# Designing a nanobody against a four helix bundle protein

The target is a four helix bundle protein from unclassified Chloroflexota, or possibly one domain of it.

Target sequence: MPFRFEGLEIWHKAREFSAHIYEVTAKFPQHELYGLANQMNRASNAVALLIAEGAGLDTNALFNHRLGLAVGETFEVVSGSFLALDRKYLTAEKQAEIYEWGDELARKINAFRNTLR

Starting nanobody, numbered sequentially along the chain: DVQLVESGGGLVQPGGSLRLSCAASESFFSNKAAAWYRQGPGEQRELVAVILSINIAQYADSVKGRFTISRDNAKNMVYLLMSNLRPEDTAVYYCNRIRSDPWGQGTQVTVSS

Predicted structure:
């Protein structure tokens, strides 16, 4: 029997988002390995992990709260992409891509949250 | 069936200006970044400018301060105002969303004395 979170589109989208962020941050300068790269990687992972954790909680209210935290982590990744752009660690095209992916993921998570109310 | 139609290109002298227009199928750019790319002879297509859905614009270093991207979401149009043009700006210019297919035919910009 699969885990409940395996059936959630938002969980699969969060996995894709995290994988993409890791590809991007792998190209950051070495001195950011435990700095901005680490912070963006951690936040991107937290999106998927919070969704999975929430799916295992006892109530829709508890699930919804975890999903709100996942949206916050998505915003943190997008904010990090602006900081990376400022430092020229990525191109304008790549930053726009991350922005759109994060916006879409946050919208999908929030749409799912509405179904819990 | 997405259609992208670039227009406004032409022959212009160095220092001149052109305004490119991009007409897209209904809703193509809704809530998406819009971008202009260019491809010179024998070169790969490169990003020139991008404008996010919230109207924040970013530019390639080679055109910063000379080019301005803008959008009209109601008309599903994207524009590129090019000023102080240089011979190295000679290329076919294309509009699109980020890393998206299909591509239009583009519009030729030639900067020559």
């Amino acid at each position: 029997m699969p885990f409940r979170f395996e059936g959630l589109e938002i969980w699969h989208k969060a996995r894709e988002f995290s994988a993409h962020i890791y590809e991007v941050t792998a190209k950051f300068p070495q001195h950011e390995l435990y700095g901005l790269a680490n912070q963006m990687n951690r936040a991107s992972n937290a999106v998927a992990l919070l969704i999975a954790e929430g799916a295992g909680l006892d109530t829709n209210a508890l699930f919804n709260h975890r999903l709100g935290l996942a949206v916050g982590e998505t915003f943190e990744v997008v904010s990090g992409s602006f900081l990376a752009l400022d430092r020229k660690y990525l191109t304008a095209e790549k930053q726009a891509e991350i922005y759109e992916w994060g916006d879409e993921l946050a919208r999908k998570i929030n749409a799912f949250r509405n179904t819990l109310r | 069936d997405v259609q992208l139609v670039e227009s406004g290109g032409g022959l212009v002298q160095p220092g001149g200006s052109l305004r490119l227009s991009c007409a897209a199928s209904e809703s193509f750019f809704s809530n998406k970044a819009a971008a202009w790319y260019r491809q010179g002879p024998g070169e790969q297509r490169e990003l020139v400018a991008v404008i996010l859905s919230i109207n924040i614009a970013q530019y390639a270093d080679s055109v910063k301060g000379r080019f301005t991207i803008s959008r009209d979401n109601a008309k599903n149009m994207v524009y590129l105002l090019m000023s102080n043009l240089r011979p190295e700006d000679t290329a076919v210019y294309y509009c699109n969303r980020i890393r998206s297919d299909p591509w239009g035919q583009g519009t030729q910009v030639t900067v020559s004395s």

All structures and binding effects described here are computed predictions, not measurements.

## The CDR2 and CDR3 loops

What happens when the nanobody takes S53->K + Q58->N in CDR2? Predicted binding is improved, and this candidate becomes the current lead. S53 only grazes target Y99, whereas lysine forms a salt bridge with target D103, despite the like charge of target R107 nearby. N58 keeps glutamine's packing on target L85 but lets go of A92. The bridge may explain the gain, though neither mutation is tested alone.

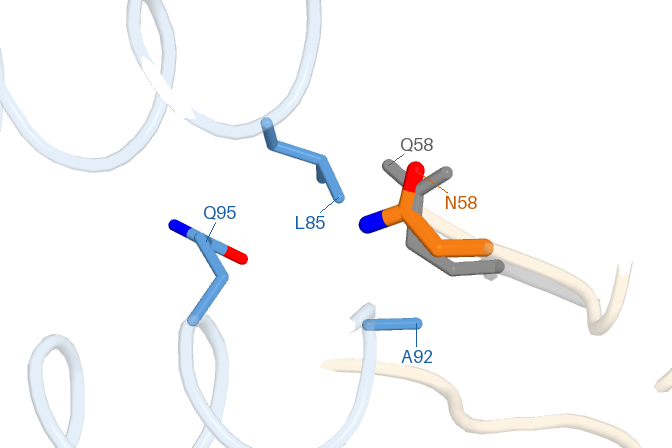
Q58->N beside target L85, A92 and Q95, with the old side chain gray, the new one orange and target residues blue. These views use one predicted model apiece and draw its polar contacts as dashes; the discussion ignores those that don't recur across predictions.

How does I98->N in CDR3 fare? Predicted binding is greatly reduced, so the lead stands. Isoleucine lies against target E93, A96 and E97, while the asparagine candidate has no reliable pose. Despite the acidic neighbors, this spot seems to favor nonpolar packing.

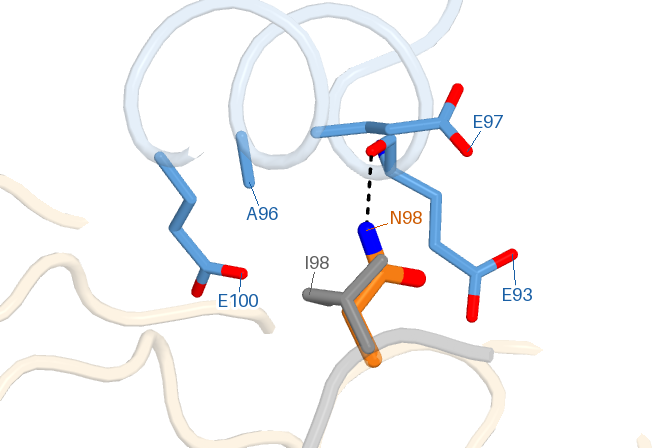
I98->N with target E93, A96, E97 and E100.

## Around target Y99 and E100

What about F29->L + A33->T in CDR1? The pair reduces predicted binding and is dropped. Neither residue at 29 steadily touches the target. A33 hydrogen-bonds to target E100 through its backbone, and T33 also bonds to E100 and packs against it. Binder K53 and I98 gain packing, but framework Y37 loses target E93 and V50 loses target A92. Extra bulk at 33 may disturb the wider fit.

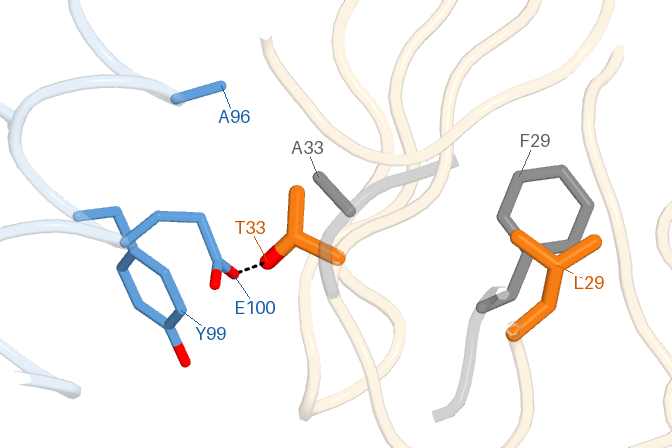
A33->T and F29->L with target A96, Y99 and E100.

Does I54->V in CDR2 make a difference? Predicted binding is essentially unchanged, and the lead keeps isoleucine. Both side chains merely brush target Y99, so the deleted carbon probably contributes little.

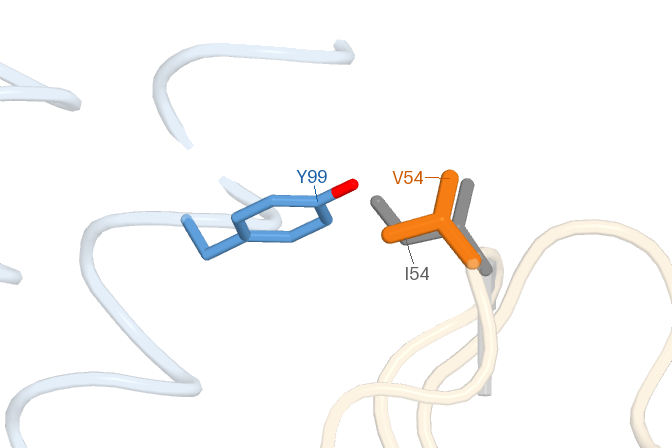
I54->V next to target Y99.

And A33->I? Predicted binding is sharply reduced, and the candidate is discarded. Alanine's backbone bond to target E100 gives way to a complex that cannot be modelled with confidence. A backbone so close to the target probably leaves little room for a large branched side chain.

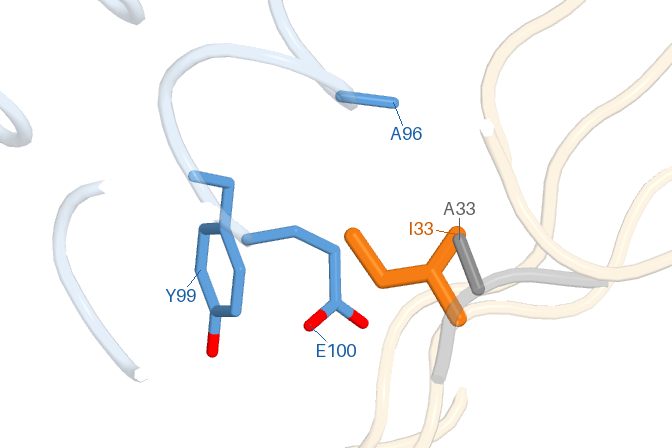
A33->I with target A96, Y99 and E100.

## Around target A92 and A96

What does V50->P do in CDR2? It greatly reduces predicted binding, and valine stays. V50 rests on target A92 and A96, a good nonpolar match, but with proline no dependable pose emerges. Proline restricts the backbone and removes its amide hydrogen, which could distort the strand supporting this loop.

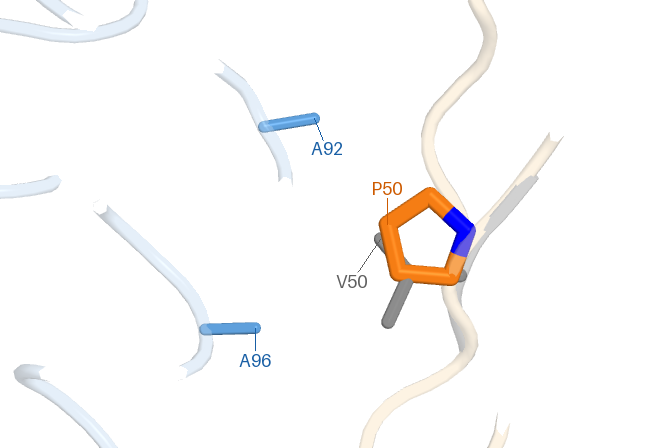
V50->P with target A92 and A96.

How do I54->T + I98->T work together? Predicted binding is reduced, leaving the lead in place. T54 skims target Y99 as isoleucine does. T98 still packs on target E93 and A96 but misses E97. Binder R99 also loses its salt bridge to E97, and N58 its contact with target L85. The smaller, more polar residue at 98 is the likelier cause, given the asparagine result.

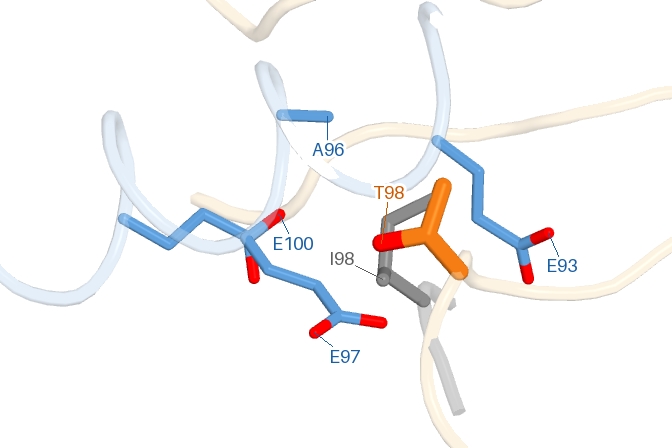
I98->T with target E93, A96, E97 and E100.

What comes of V50->T + L52->I in CDR2? A large reduction in predicted binding rules this candidate out. In the lead, V50 covers target A92 and A96, and L52 meets target F82, A96 and Y99. The candidate has no trustworthy pose. Adding a hydroxyl and moving a branch point may both upset this nonpolar patch.

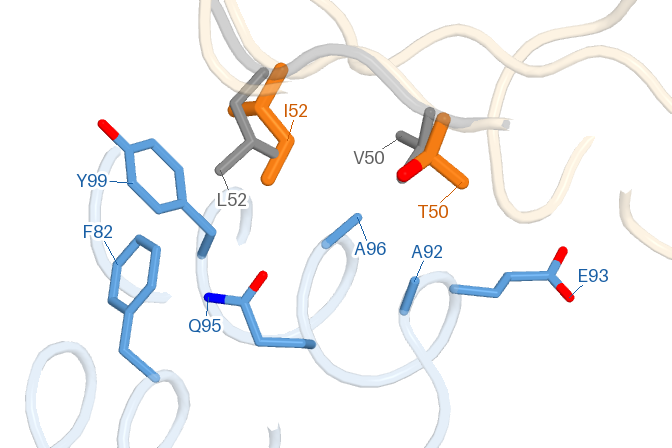
V50->T and L52->I with target F82, A92, E93, Q95, A96 and Y99.

## Along the helix bearing E97 and E100

Does K32->R in CDR1 matter? Predicted binding is improved, and the current lead now carries R32. Lysine hardly reaches target E100, whereas arginine packs against it and forms a salt bridge. The charge is the same, so arginine's longer reach and broad guanidinium group probably make the difference.

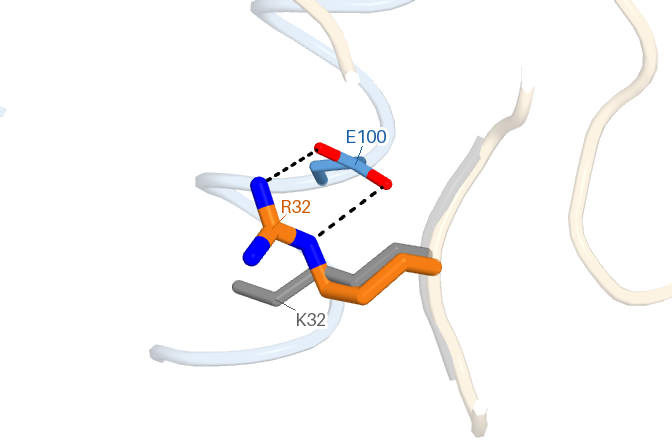
K32->R beside target E100.

What follows from L52->W + I98->H? Predicted binding is strongly reduced, and neither mutation is kept. L52 normally sits on target F82, A96 and Y99, and I98 on target E93, A96 and E97. With rings at both positions, the pose is uncertain. They may fit poorly around A96, though their effects cannot be separated.

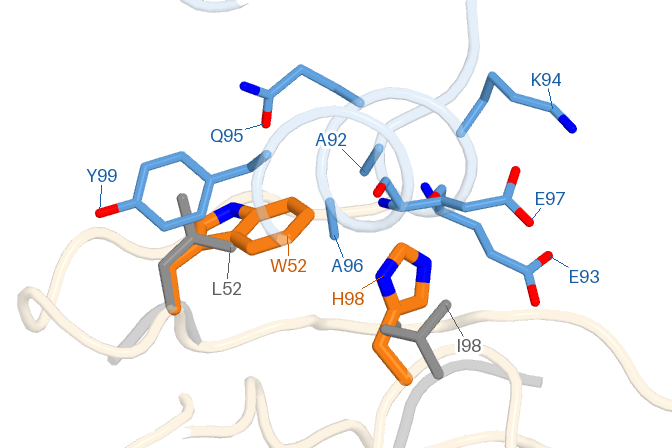
L52->W and I98->H, laid onto the earlier pose, with target A92, E93, A96, E97 and Y99.

How does the nanobody respond to A33->K + R99->N? Its predicted binding is much reduced, so the lead holds. No convincing pose remains to show A33's former contacts with target E100 or R99's with target E97. Asparagine cannot replace arginine's salt bridge, although it removes a like charge near target K94. Crowding by lysine at 33 could also account for the loss.

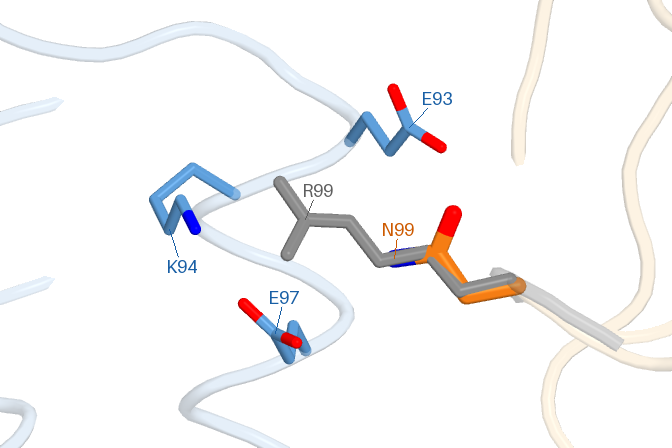
R99->N, laid onto the earlier pose, with target E93, K94 and E97.

## From target F82 to D103

What about L52->Y + K53->Y? Predicted binding is greatly reduced, and the pair is set aside. Y52 keeps target F82 and Y99 and hydrogen-bonds to Q95, but leaves A96. Y53 gives up the bridge to target D103 and finds no steady partner. The nanobody shifts, gaining contacts through L47, I98 and R99 while losing the hydrogen bonds from A33 to target E100 and Y37 to target E93. The new contacts apparently cannot compensate.

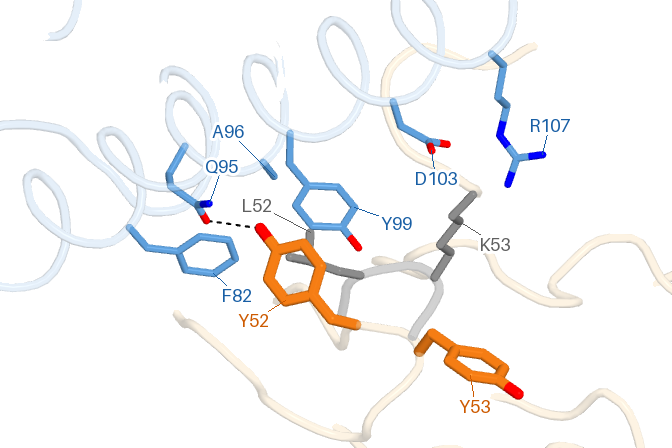
L52->Y and K53->Y with target F82, Q95, A96, Y99, D103 and R107.

What does L52->I do alone? It reduces predicted binding, so leucine stays. Isoleucine retains target A96 and Y99 but loses F82. Binder K53 trades its bridge to target D103 for packing on Y99. Shape seems to matter as well as hydrophobicity here. The earlier, larger loss with V50->T included suggests that threonine adds a cost of its own.

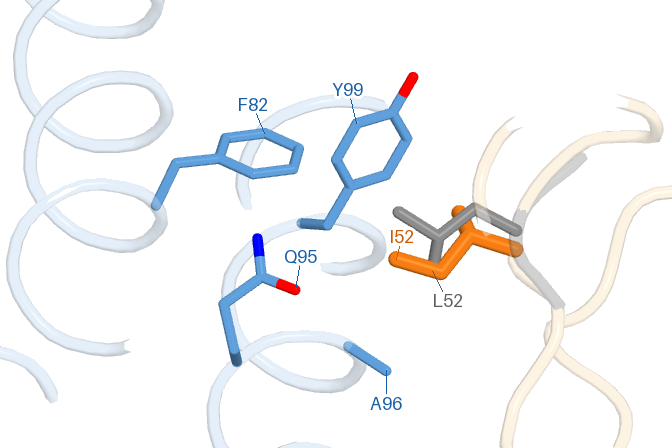
L52->I with target F82, Q95, A96 and Y99.

How does A33->R fare? Predicted binding is steeply reduced, and the lead is retained. Alanine packs on target E100 and bonds to it through the backbone, while arginine yields no credible pose. An opposite charge seems to be of little use where there is no room for it.

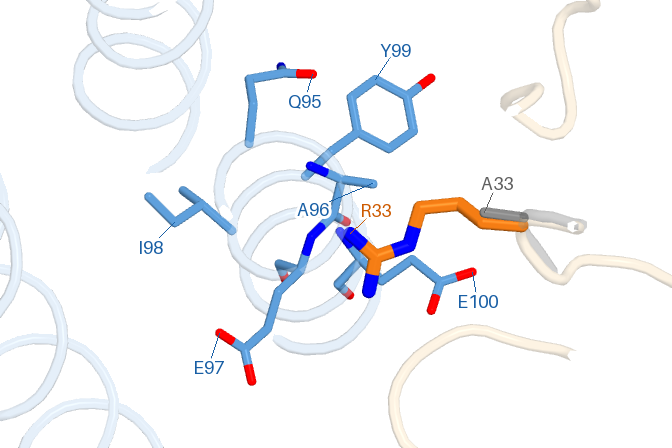
A33->R, laid onto the earlier pose, with target A96, E97, Y99 and E100.

## The CDR2 and CDR1 loops

What is the effect of I54->G? Predicted binding is greatly improved, making this the current lead. Isoleucine's glancing touch on target Y99 becomes a backbone hydrogen bond. Glycine's flexibility probably permits a geometry that isoleucine, valine and threonine disfavor. The gain comes even though binder V50 loses target A92 and R99 loses its bridge to target E97, along with its proximity to the like-charged K94.

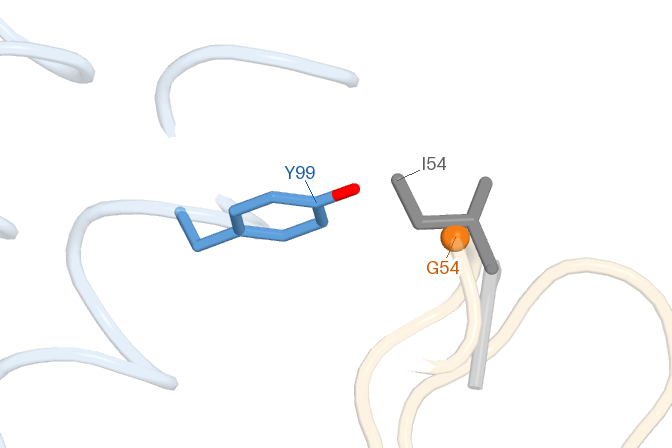
I54->G next to target Y99.

What happens with R32->K + A33->V? The prediction is reduced binding, and the lead is unaltered. K32 loses the bridge to target E100 and lies near the positive target R107. V33 keeps alanine's contacts and adds packing on target Y99, but hydrogen bonds from binder Y37 to target E93 and G54 to Y99 disappear. This fits the earlier preferences for arginine at 32 and alanine at 33.

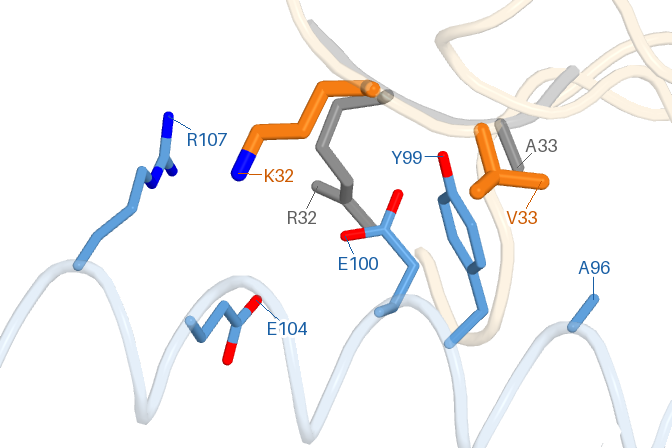
R32->K and A33->V with target A96, Y99, E100, E104 and R107.

Does Y59->F in CDR2 change anything? Predicted binding is about the same, and tyrosine is kept. Either ring scarcely contacts target A92, so the hydroxyl appears to add little.

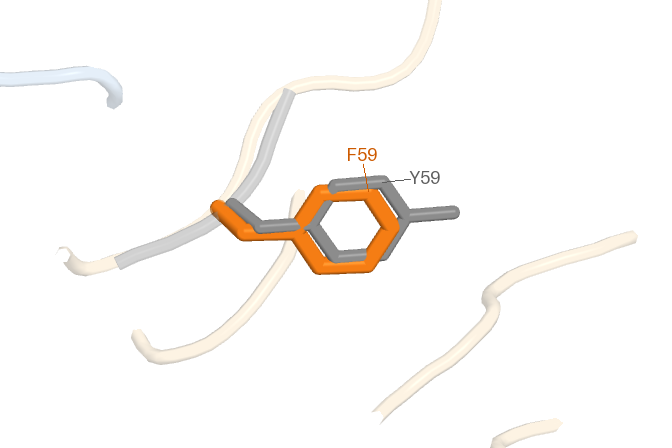
Y59->F, with no target residue close enough to be drawn.

## What this target wants

The best design carries K32->R + S53->K + I54->G + Q58->N. Its interface is confidently modelled, and its predicted binding is greatly improved over the start.

Final sequence: DVQLVESGGGLVQPGGSLRLSCAASESFFSNRAAAWYRQGPGEQRELVAVILKGNIANYADSVKGRFTISRDNAKNMVYLLMSNLRPEDTAVYYCNRIRSDPWGQGTQVTVSS

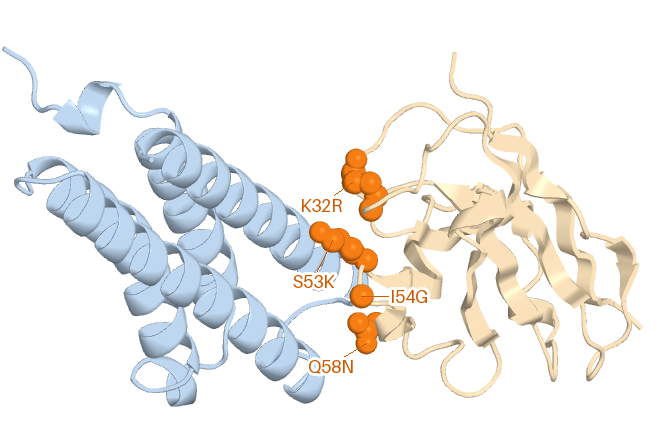
The final complex, with the target pale blue, the binder pale orange and side chains that differ from the start as orange spheres.

The predictions favor an aliphatic center: binder V50, L52 and I98 around target A96, with L52 also reaching target F82 and Y99. Around it, they favor positive residues that reach acidic ones, with binder R32 meeting target E100 and K53 meeting target D103. They also favor alanine at 33 and glycine at 54, whose backbones bond to target E100 and Y99 respectively.

Binder Y37 and L47 on target E93, I56 on F82, N58 on L85, R99 on E97 and a salt bridge from D61 to target K88 complete the modelled interface, though none is tested alone.

The predictions argue against anything larger than alanine at binder position 33, proline or threonine at 50, rings or altered branching at 52, and polar residues at 98, although several of these appear only in paired mutations.